# Reading a Nanobody Interface on a Small Helical Domain

The surface in question is a mostly greasy patch on a small helical protein, built from two helical stretches and the loops beside them. Alanines and leucines dominate it, with a few threonines and a glutamine adding polar edges. The target is a DUF4351 domain-containing protein from Synechococcales; DUF stands for "domain of unknown function".

Target sequence: MVIASIPREEIRHTRAVQDWLAESRQLNRRCGPLSETTTAQIQALPLEQLEALADALLDFHGPADLATWLAANA

On the target, the helical part of the patch comprises T37, T38 and Q41 on one side and P63, A64, L66, A67, T68, L70, A71 and A72 on the other. Loop residues L34, S35, L45 and A74 complete it. The binder is a nanobody, a single antibody domain that reaches its target mainly through three loops, CDR1, CDR2 and CDR3. Its residues are numbered sequentially along the chain, not by an antibody scheme.

Starting binder sequence: QVKLEESGGGLVQAGRSLRLSCAASEHPPENYALGWFRQAPGKERESVAVIELSSDSTSYADSVKGRFTISRDNAKKTLYLQMNSLKPEDTAVYYCAAIDLYDAANVSWGQGTQVTVSS

This is the structural model for those sequences.
Amino acid sequence: MVIASIPREEIRHTRAVQDWLAESRQLNRRCGPLSETTTAQIQALPLEQLEALADALLDFHGPADLATWLAANA
Amino acid sequence: QVKLEESGGGLVQAGRSLRLSCAASEHPPENYALGWFRQAPGKERESVAVIELSSDSTSYADSVKGRFTISRDNAKKTLYLQMNSLKPEDTAVYYCAAIDLYDAANVSWGQGTQVTVSS
Repeated sequence: MVIASIPREEIRHTRAVQDWLAESRQLNRRCGPLSETTTAQIQALPLEQLEALADALLDFHGPADLATWLAANA
Repeated sequence: QVKLEESGGGLVQAGRSLRLSCAASEHPPENYALGWFRQAPGKERESVAVIELSSDSTSYADSVKGRFTISRDNAKKTLYLQMNSLKPEDTAVYYCAAIDLYDAANVSWGQGTQVTVSS
């Protein structure tokens, strides 16, 4: 058996995506429902950008703020 | 896909004003936003000003609030950025963007116009 058969970076990335999606649902009337395409775009972000997006989420007021952030940073 | 063409950039002294224009090839759908972004050399692209088409709601970067104004003329299919009290820090290539708010990966970009603010 290979110890660590799943790469550590992949585990951290998966957690960051899940944490962001969970946090956005708690604040979520600000972002509105996410399309499948937008969700996939977020899932594809590098970990560093997911962490920056998590910080930015606290200041979002609507879906335009998410789309605008993604246009500037992704 | 909307085509966007910026104009109005140039060299300007600090404290002066400049107005950028962005001509769109067609009216974007109401679920879009139009915006201005900028990128200075060696820096990441940043949002400057955005207007949502369905509501005309606007938002601005903190660094430009009170100095820059986004507006549009629907008859001319043109987005504007009025830039007052320009600072050397405003030096960048400015891009117009049309953003699909239902599908954030669907962004149309212009080619950019250079703004250079000298002391």

Every structure and every effect on binding below is computed, by scoring modelled interfaces; none is measured. The starting binder has no reliably modelled placement on the target, so its contacts cannot be read with confidence. It is the first template, and each mutant is compared with the template of the moment.

## The middle of CDR3

The first change is A104I, in the middle of CDR3. A104 is a small residue, and with no trustworthy placement its contacts are unknown. The binder is altered by this one change, and its predicted grip on the target is loosened. The template stays as it is. I104 has no dependable placement either, so the contacts cannot explain the drop.

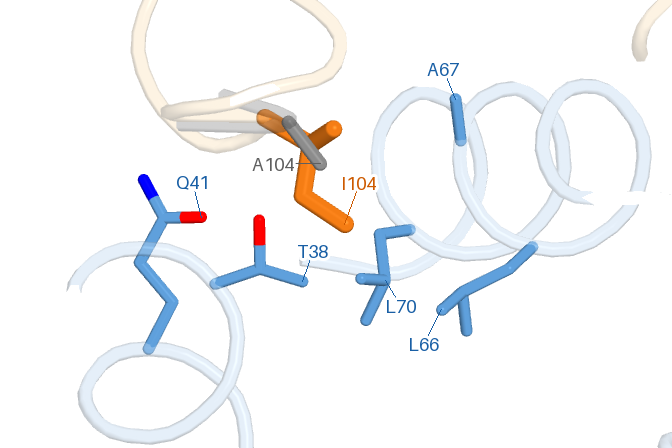
Close-up of A104I, with the old side chain in gray, the new one in orange and target residues T38, Q41, L66, A67 and L70 in blue. These views use one predicted model apiece and draw its polar contacts as dashes; the text counts only contacts that most of the models share.

The same position now takes a different side chain, A104M. As before, the contacts of A104 in the template are unknown. Binder with A104M: a far stronger predicted hit than the template, so M104 is carried forward. The model now gives a confident arrangement in which M104 lies against T38, P63, L66, A67 and L70 of the target, while its backbone hydrogen-bonds to T38. A likely reason is that methionine is long, flexible and nonpolar, which suits a greasy patch better than tiny alanine or branched isoleucine.

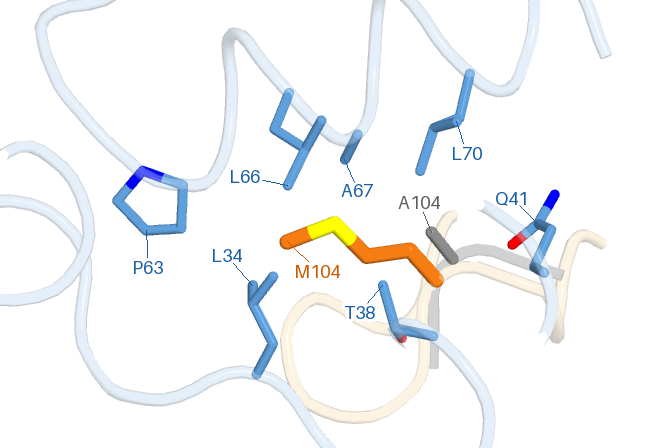
Close-up of A104M, with target residues L34, T38, Q41, P63, L66, A67 and L70 drawn.

Two positions earlier in CDR3 is Y102, changed here by Y102H. In the template, Y102 meets the target through its backbone, which hydrogen-bonds to S35. The mutant carrying Y102H is predicted to match the template in binding the target, and the template is kept. H102 makes the same backbone bond to S35. The side chain has no listed contact of its own, which probably explains why swapping it matters so little.

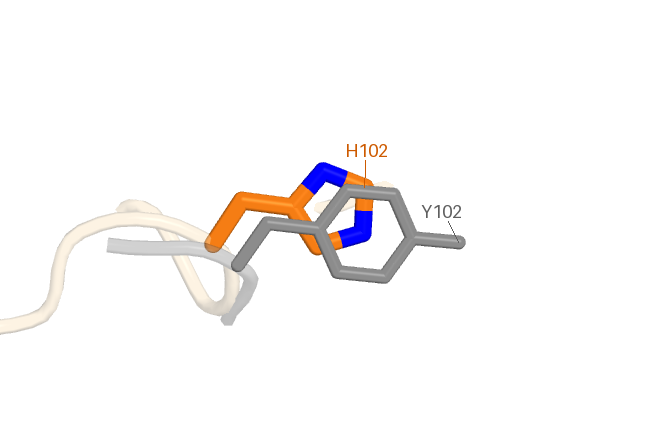
Close-up of Y102H, where no target residue is close enough to be drawn.

D103 sits between Y102 and M104, and the next change is D103M. The aspartate rests against T37 of the target. Note re D103M: it greatly weakens the predicted affinity for the target, and D103 stays in the template. The mutant loses its confident placement, so no new contacts can be read. One inference is that a nonpolar chain is a poor stand-in for a charged one beside a polar threonine.

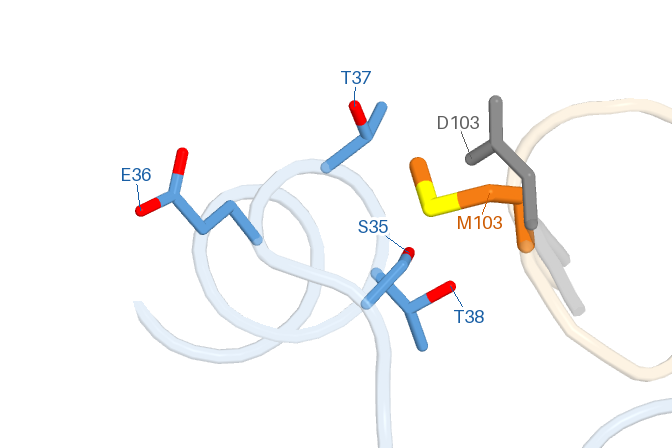
Close-up of D103M laid onto the earlier design's pose, with target residues S35, E36, T37 and T38 drawn.

D103L puts another nonpolar side chain at the same place, again giving up the aspartate that touches T37. Once D103L is made, the predicted interaction with the target is severely undermined, and the template does not change. Again the model finds no placement it can trust. Leucine is shaped differently from methionine but shares its lack of charge, which fits the same tentative reading.

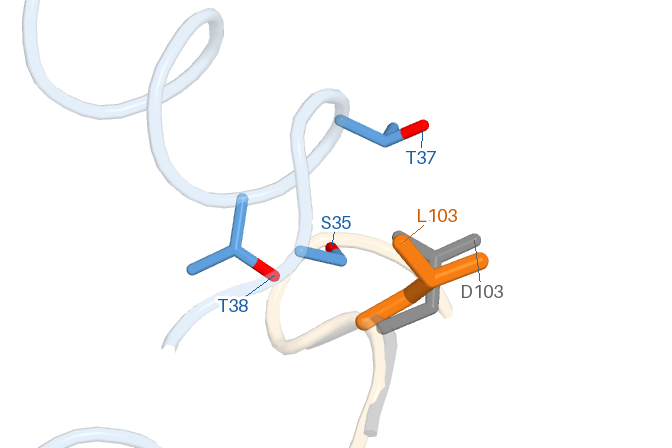
Close-up of D103L laid onto the earlier design's pose, with target residues S35, T37 and T38 drawn.

## CDR1 and CDR2

Attention moves to CDR1 with A33V. In the template, A33 has no steady contact with the target. The binder is altered by this change, and its predicted grip is tightened, a plain gain rather than a large one. V33 joins M104 in the template. The valine now lies against A64 of the target, while the binder's L101 gives up its own contact with A64. Valine's extra nonpolar bulk probably lets CDR1 reach a surface that alanine is too short to use.

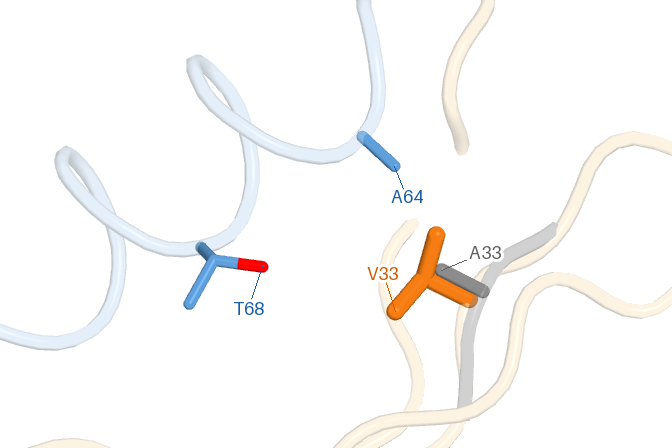
Close-up of A33V, with target residues A64 and T68 drawn.

In CDR2, the change is D56G, which removes a whole charged side chain. D56 has no steady contact with the target. Binder with D56G: a predicted hit comparable to the template, which is retained. G56 makes no steady contact either. The side chain seems to lie outside the working interface, so its loss costs little.

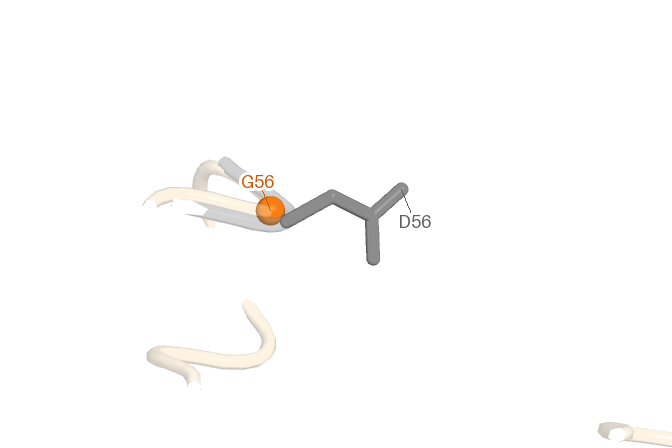
Close-up of D56G, where no target residue is close enough to be drawn.

V50, also in CDR2, only grazes T68 of the target. The change V50L offers a slightly larger nonpolar side chain. This mutant is predicted to underperform the template in binding the target, so V50 remains. Yet L50 settles more firmly against T68, and the binder's I99 comes to touch T68 too. The contacts do not explain the loss; they show only that more touching need not mean a better prediction.

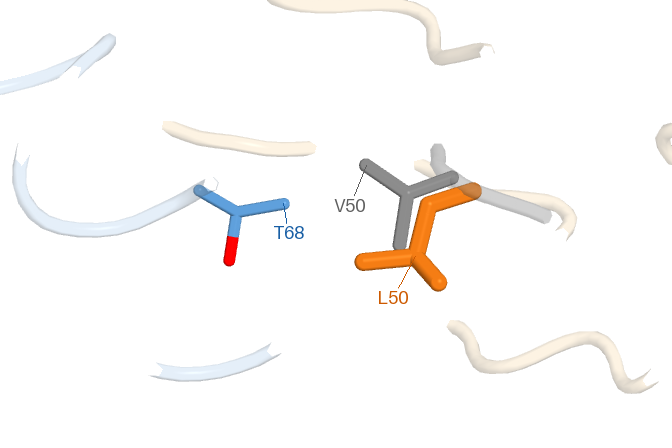
Close-up of V50L, with target residue T68 drawn.

## CDR3 and CDR1 around P63 and A64

L101, in CDR3, has loose contact with P63, A64 and A67 of the target. The change L101F replaces it with a flat aromatic ring. Note re L101F: it greatly weakens the predicted affinity, and L101 is kept. F101 presses against P63, but contact with A64 and A67 is no longer listed. The larger, rigid ring may simply fit less well here than leucine.

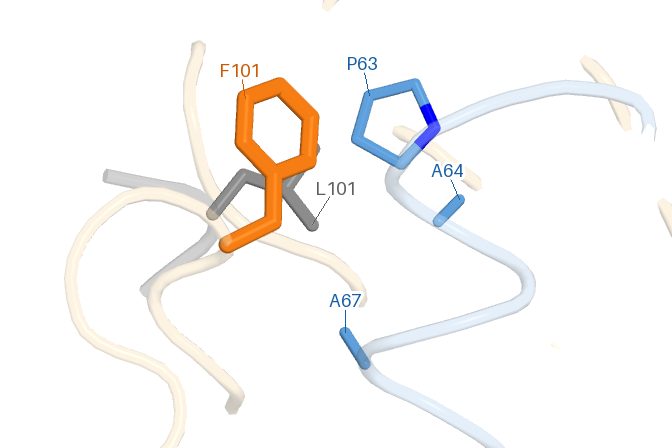
Close-up of L101F, with target residues P63, A64 and A67 drawn.

L101W tries a still larger aromatic at the same spot, replacing the same light leucine contacts with P63, A64 and A67. Once L101W is made, the predicted interaction with the target is strongly undermined, and the template is unchanged. No dependable placement emerges for W101. Excess size is again a reasonable suspicion, though without a trusted arrangement it cannot be checked.

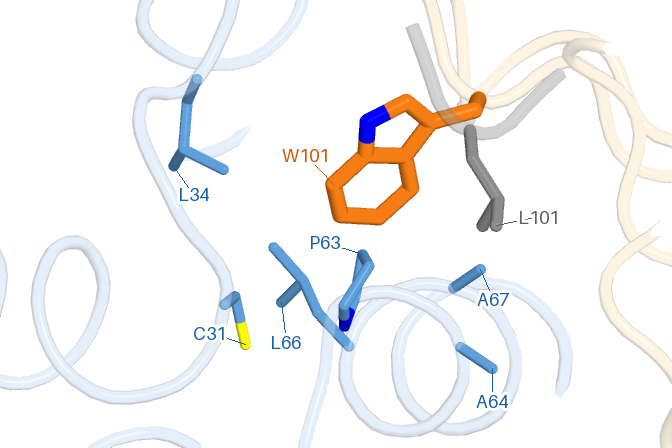
Close-up of L101W, with target residues C31, L34, P63, A64, L66 and A67 drawn.

Back in CDR1, V33 rests against A64 of the target, and the change is V33H. The binder is altered at this single position, and its predicted grip is loosened by a wide margin. V33 stays. The histidine mutant has no reliable placement. Histidine is polar, and a plausible reading is that it makes a poor partner for the nonpolar methyl group of A64.

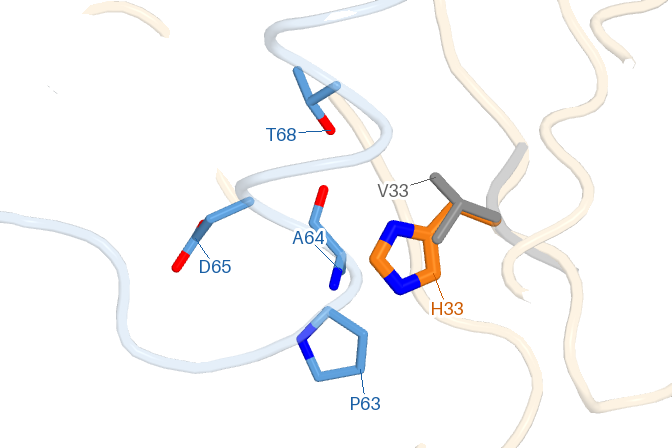
Close-up of V33H laid onto the earlier design's pose, with target residues P63, A64, D65 and T68 drawn.

## CDR3 from I99 to position 105

Next to M104 sits A105, whose backbone hydrogen-bonds to Q41 of the target. The change is A105L. Binder with A105L: a stronger predicted hit than the template, by a plain margin, so L105 is carried forward with V33 and M104. The backbone bond to Q41 survives, and the new side chain lies against Q41 and L70. Elsewhere in the binder, the backbones of Y102 and M104 gain hydrogen bonds to T38 and Q41 respectively, and the D103 side chain gains one to Q41; I99 loses its contact with A71. The likely reason is that leucine adds nonpolar surface where alanine offers little.

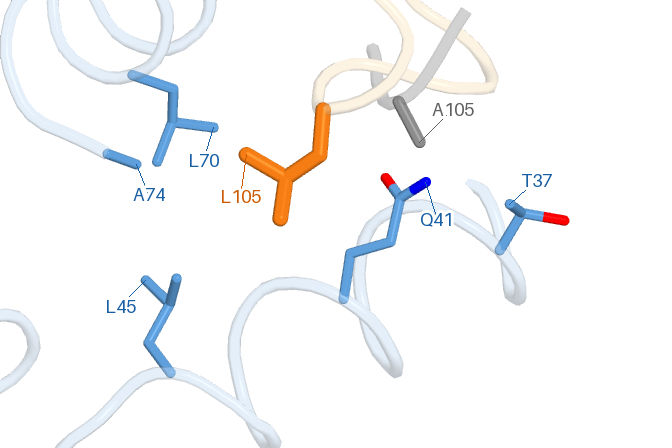
Close-up of A105L, with target residues T37, Q41, L45, L70 and A74 drawn.

I99, near the start of CDR3, lies against A67 of the target. The change I99H swaps a nonpolar side chain for a polar ring. The resulting mutant is predicted to fall far short of the template in binding the target, and I99 remains. Its placement can no longer be trusted. Polar histidine probably suits this alanine-rich surface less well than isoleucine does.

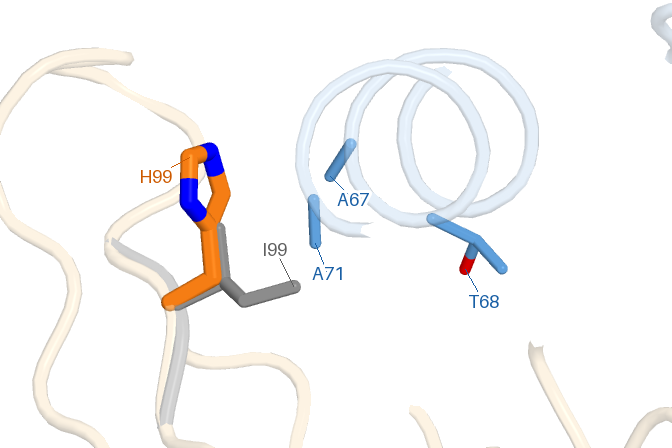
Close-up of I99H laid onto the earlier design's pose, with target residues A67, T68 and A71 drawn.

D103 returns with a gentler change, D103T, which keeps a polar group but drops the charge. In the current template, D103 rests against T37, its backbone hydrogen-bonds to T38, and its side chain hydrogen-bonds to Q41. Note re D103T: it greatly weakens the predicted affinity for the target, and the aspartate stays. No confident arrangement survives. Since methionine, leucine and threonine all lack the negative charge, that charge may be what this position needs.

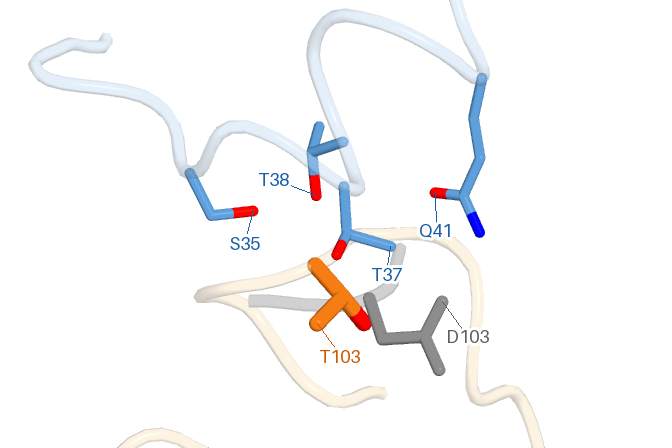
Close-up of D103T laid onto the earlier design's pose, with target residues S35, T37, T38 and Q41 drawn.

D56G is made again, now in the template carrying V33, M104 and L105. D56 still has no steady contact with the target. Once the change is made, the predicted interaction is preserved as in the template, which is kept. G56 touches nothing steadily either, consistent with a position at the margin of the interface.

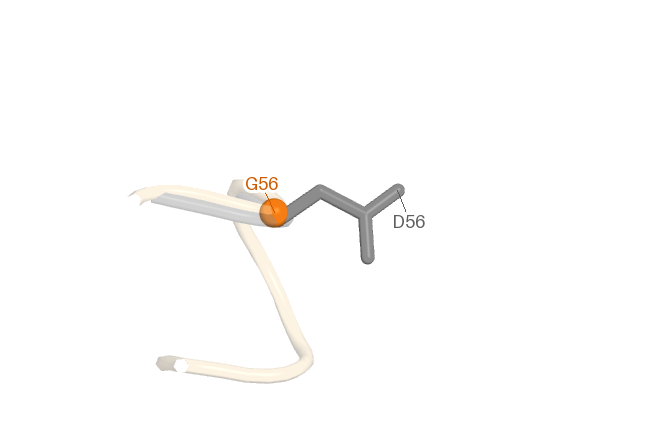
Close-up of D56G, where no target residue is close enough to be drawn.

In the current template, L101 rests against P63 of the target. L101P replaces its flexible side chain with proline's compact ring. The binder is altered by this change, and its predicted grip is greatly loosened; L101 stays. P101 gains a backbone hydrogen bond to T38 but loses the contact with P63. Proline is both smaller and stiffer than leucine, which may leave that nonpolar surface poorly covered.

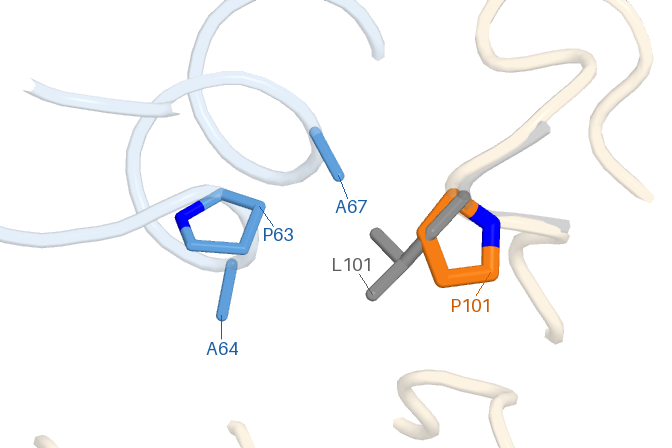
Close-up of L101P, with target residues P63, A64 and A67 drawn.

M104 touches T38, P63, L66, A67 and L70, and its backbone hydrogen-bonds to T38 and Q41. M104L substitutes another nonpolar side chain. Binder with M104L: a far weaker predicted hit than the template, so methionine remains. L104 keeps its contacts with T38, L66, A67 and L70 and the backbone bond to Q41, but loses P63 and the backbone bond to T38. Around it, Y102 loses its backbone bonds to S35 and T38, and L101 loses P63, while I99 gains A71. Branched leucine probably cannot replace methionine's longer, more flexible reach.

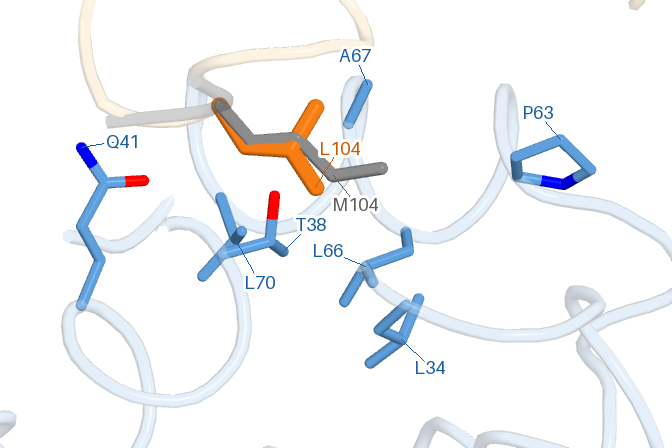
Close-up of M104L, with target residues L34, T38, Q41, P63, L66, A67 and L70 drawn.

## CDR2 at E52

E52, in CDR2, rests against A64 of the target. The change E52F replaces a flexible, charged side chain with a bulky aromatic one. This mutant is predicted to bind far less well than the template, which keeps E52. The model offers no dependable placement for F52. The ring's bulk may be hard to accommodate, but a single substitution cannot separate size from the loss of charge.

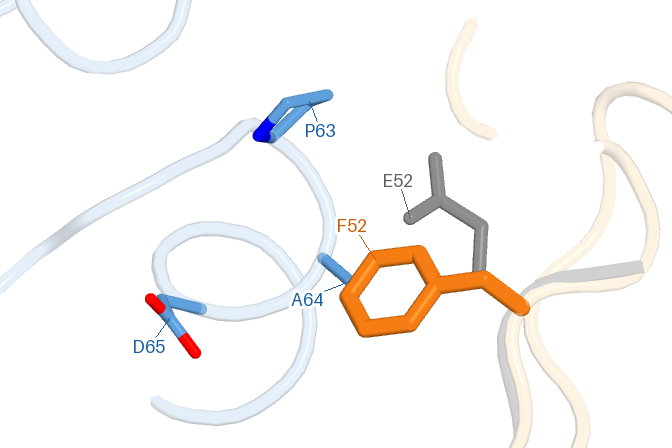
Close-up of E52F laid onto the earlier design's pose, with target residues P63, A64 and D65 drawn.

## The complete binder

The overall best is the template carrying A33V, A104M and A105L. It is predicted to bind far better than the starting binder, and its modelled interface is confident.

Final binder sequence: QVKLEESGGGLVQAGRSLRLSCAASEHPPENYVLGWFRQAPGKERESVAVIELSSDSTSYADSVKGRFTISRDNAKKTLYLQMNSLKPEDTAVYYCAAIDLYDMLNVSWGQGTQVTVSS

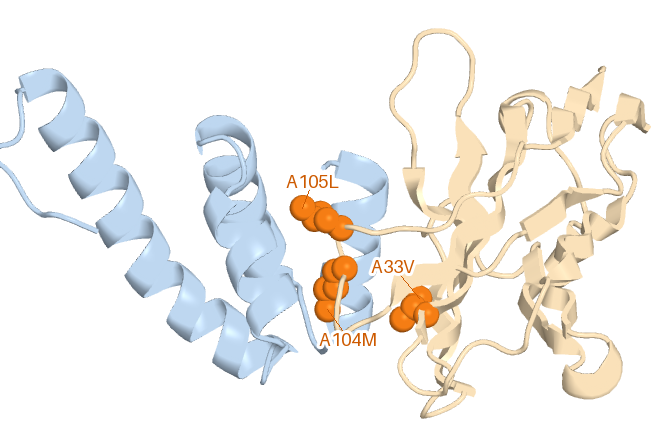
The whole final complex, with the target in pale blue, the binder in pale orange and the side chains that differ from the start as orange spheres.

## What this target wants from a binder

The predictions favor a CDR3 that supplies nonpolar side chains to the greasy patch and polar contacts to its edge. Position 104 is central: it favors a long, flexible, nonpolar methionine, and alanine, isoleucine and leucine all fare worse. Position 105 favors leucine over alanine, next to Q41 and L70 of the target.

Position 103 favors aspartate, beside T37, T38 and Q41. Methionine, leucine and threonine all fail there by a wide margin, so negative charge is the best guess at what matters, though no other acid is tried. Position 101 favors leucine near P63; phenylalanine and tryptophan may be too bulky, and proline too short or stiff. Position 99 favors isoleucine over histidine against A67.

In CDR1, position 33 favors a modest nonpolar side chain against A64: valine does better than alanine, and polar histidine does much worse. In CDR2, E52 is best left alone rather than made phenylalanine, and V50 is preferred to leucine for reasons the contacts leave open. Y102 tolerates histidine, and D56 tolerates glycine, so those side chains look less critical.

The framework contributes as well. F37 lies against T68, A71 and A72, W109 lies against A71, and the R45 side chain hydrogen-bonds to the backbone of A71. None of these three is varied, so their importance is untested even in the model.

The main things to avoid, as the predictions have it, are polar replacements facing the alanines, bulky aromatics at 101 and 52, and loss of the acid at 103. A new contact is not enough by itself: V50L, L101F and L101P each gain one and still score as weaker binders.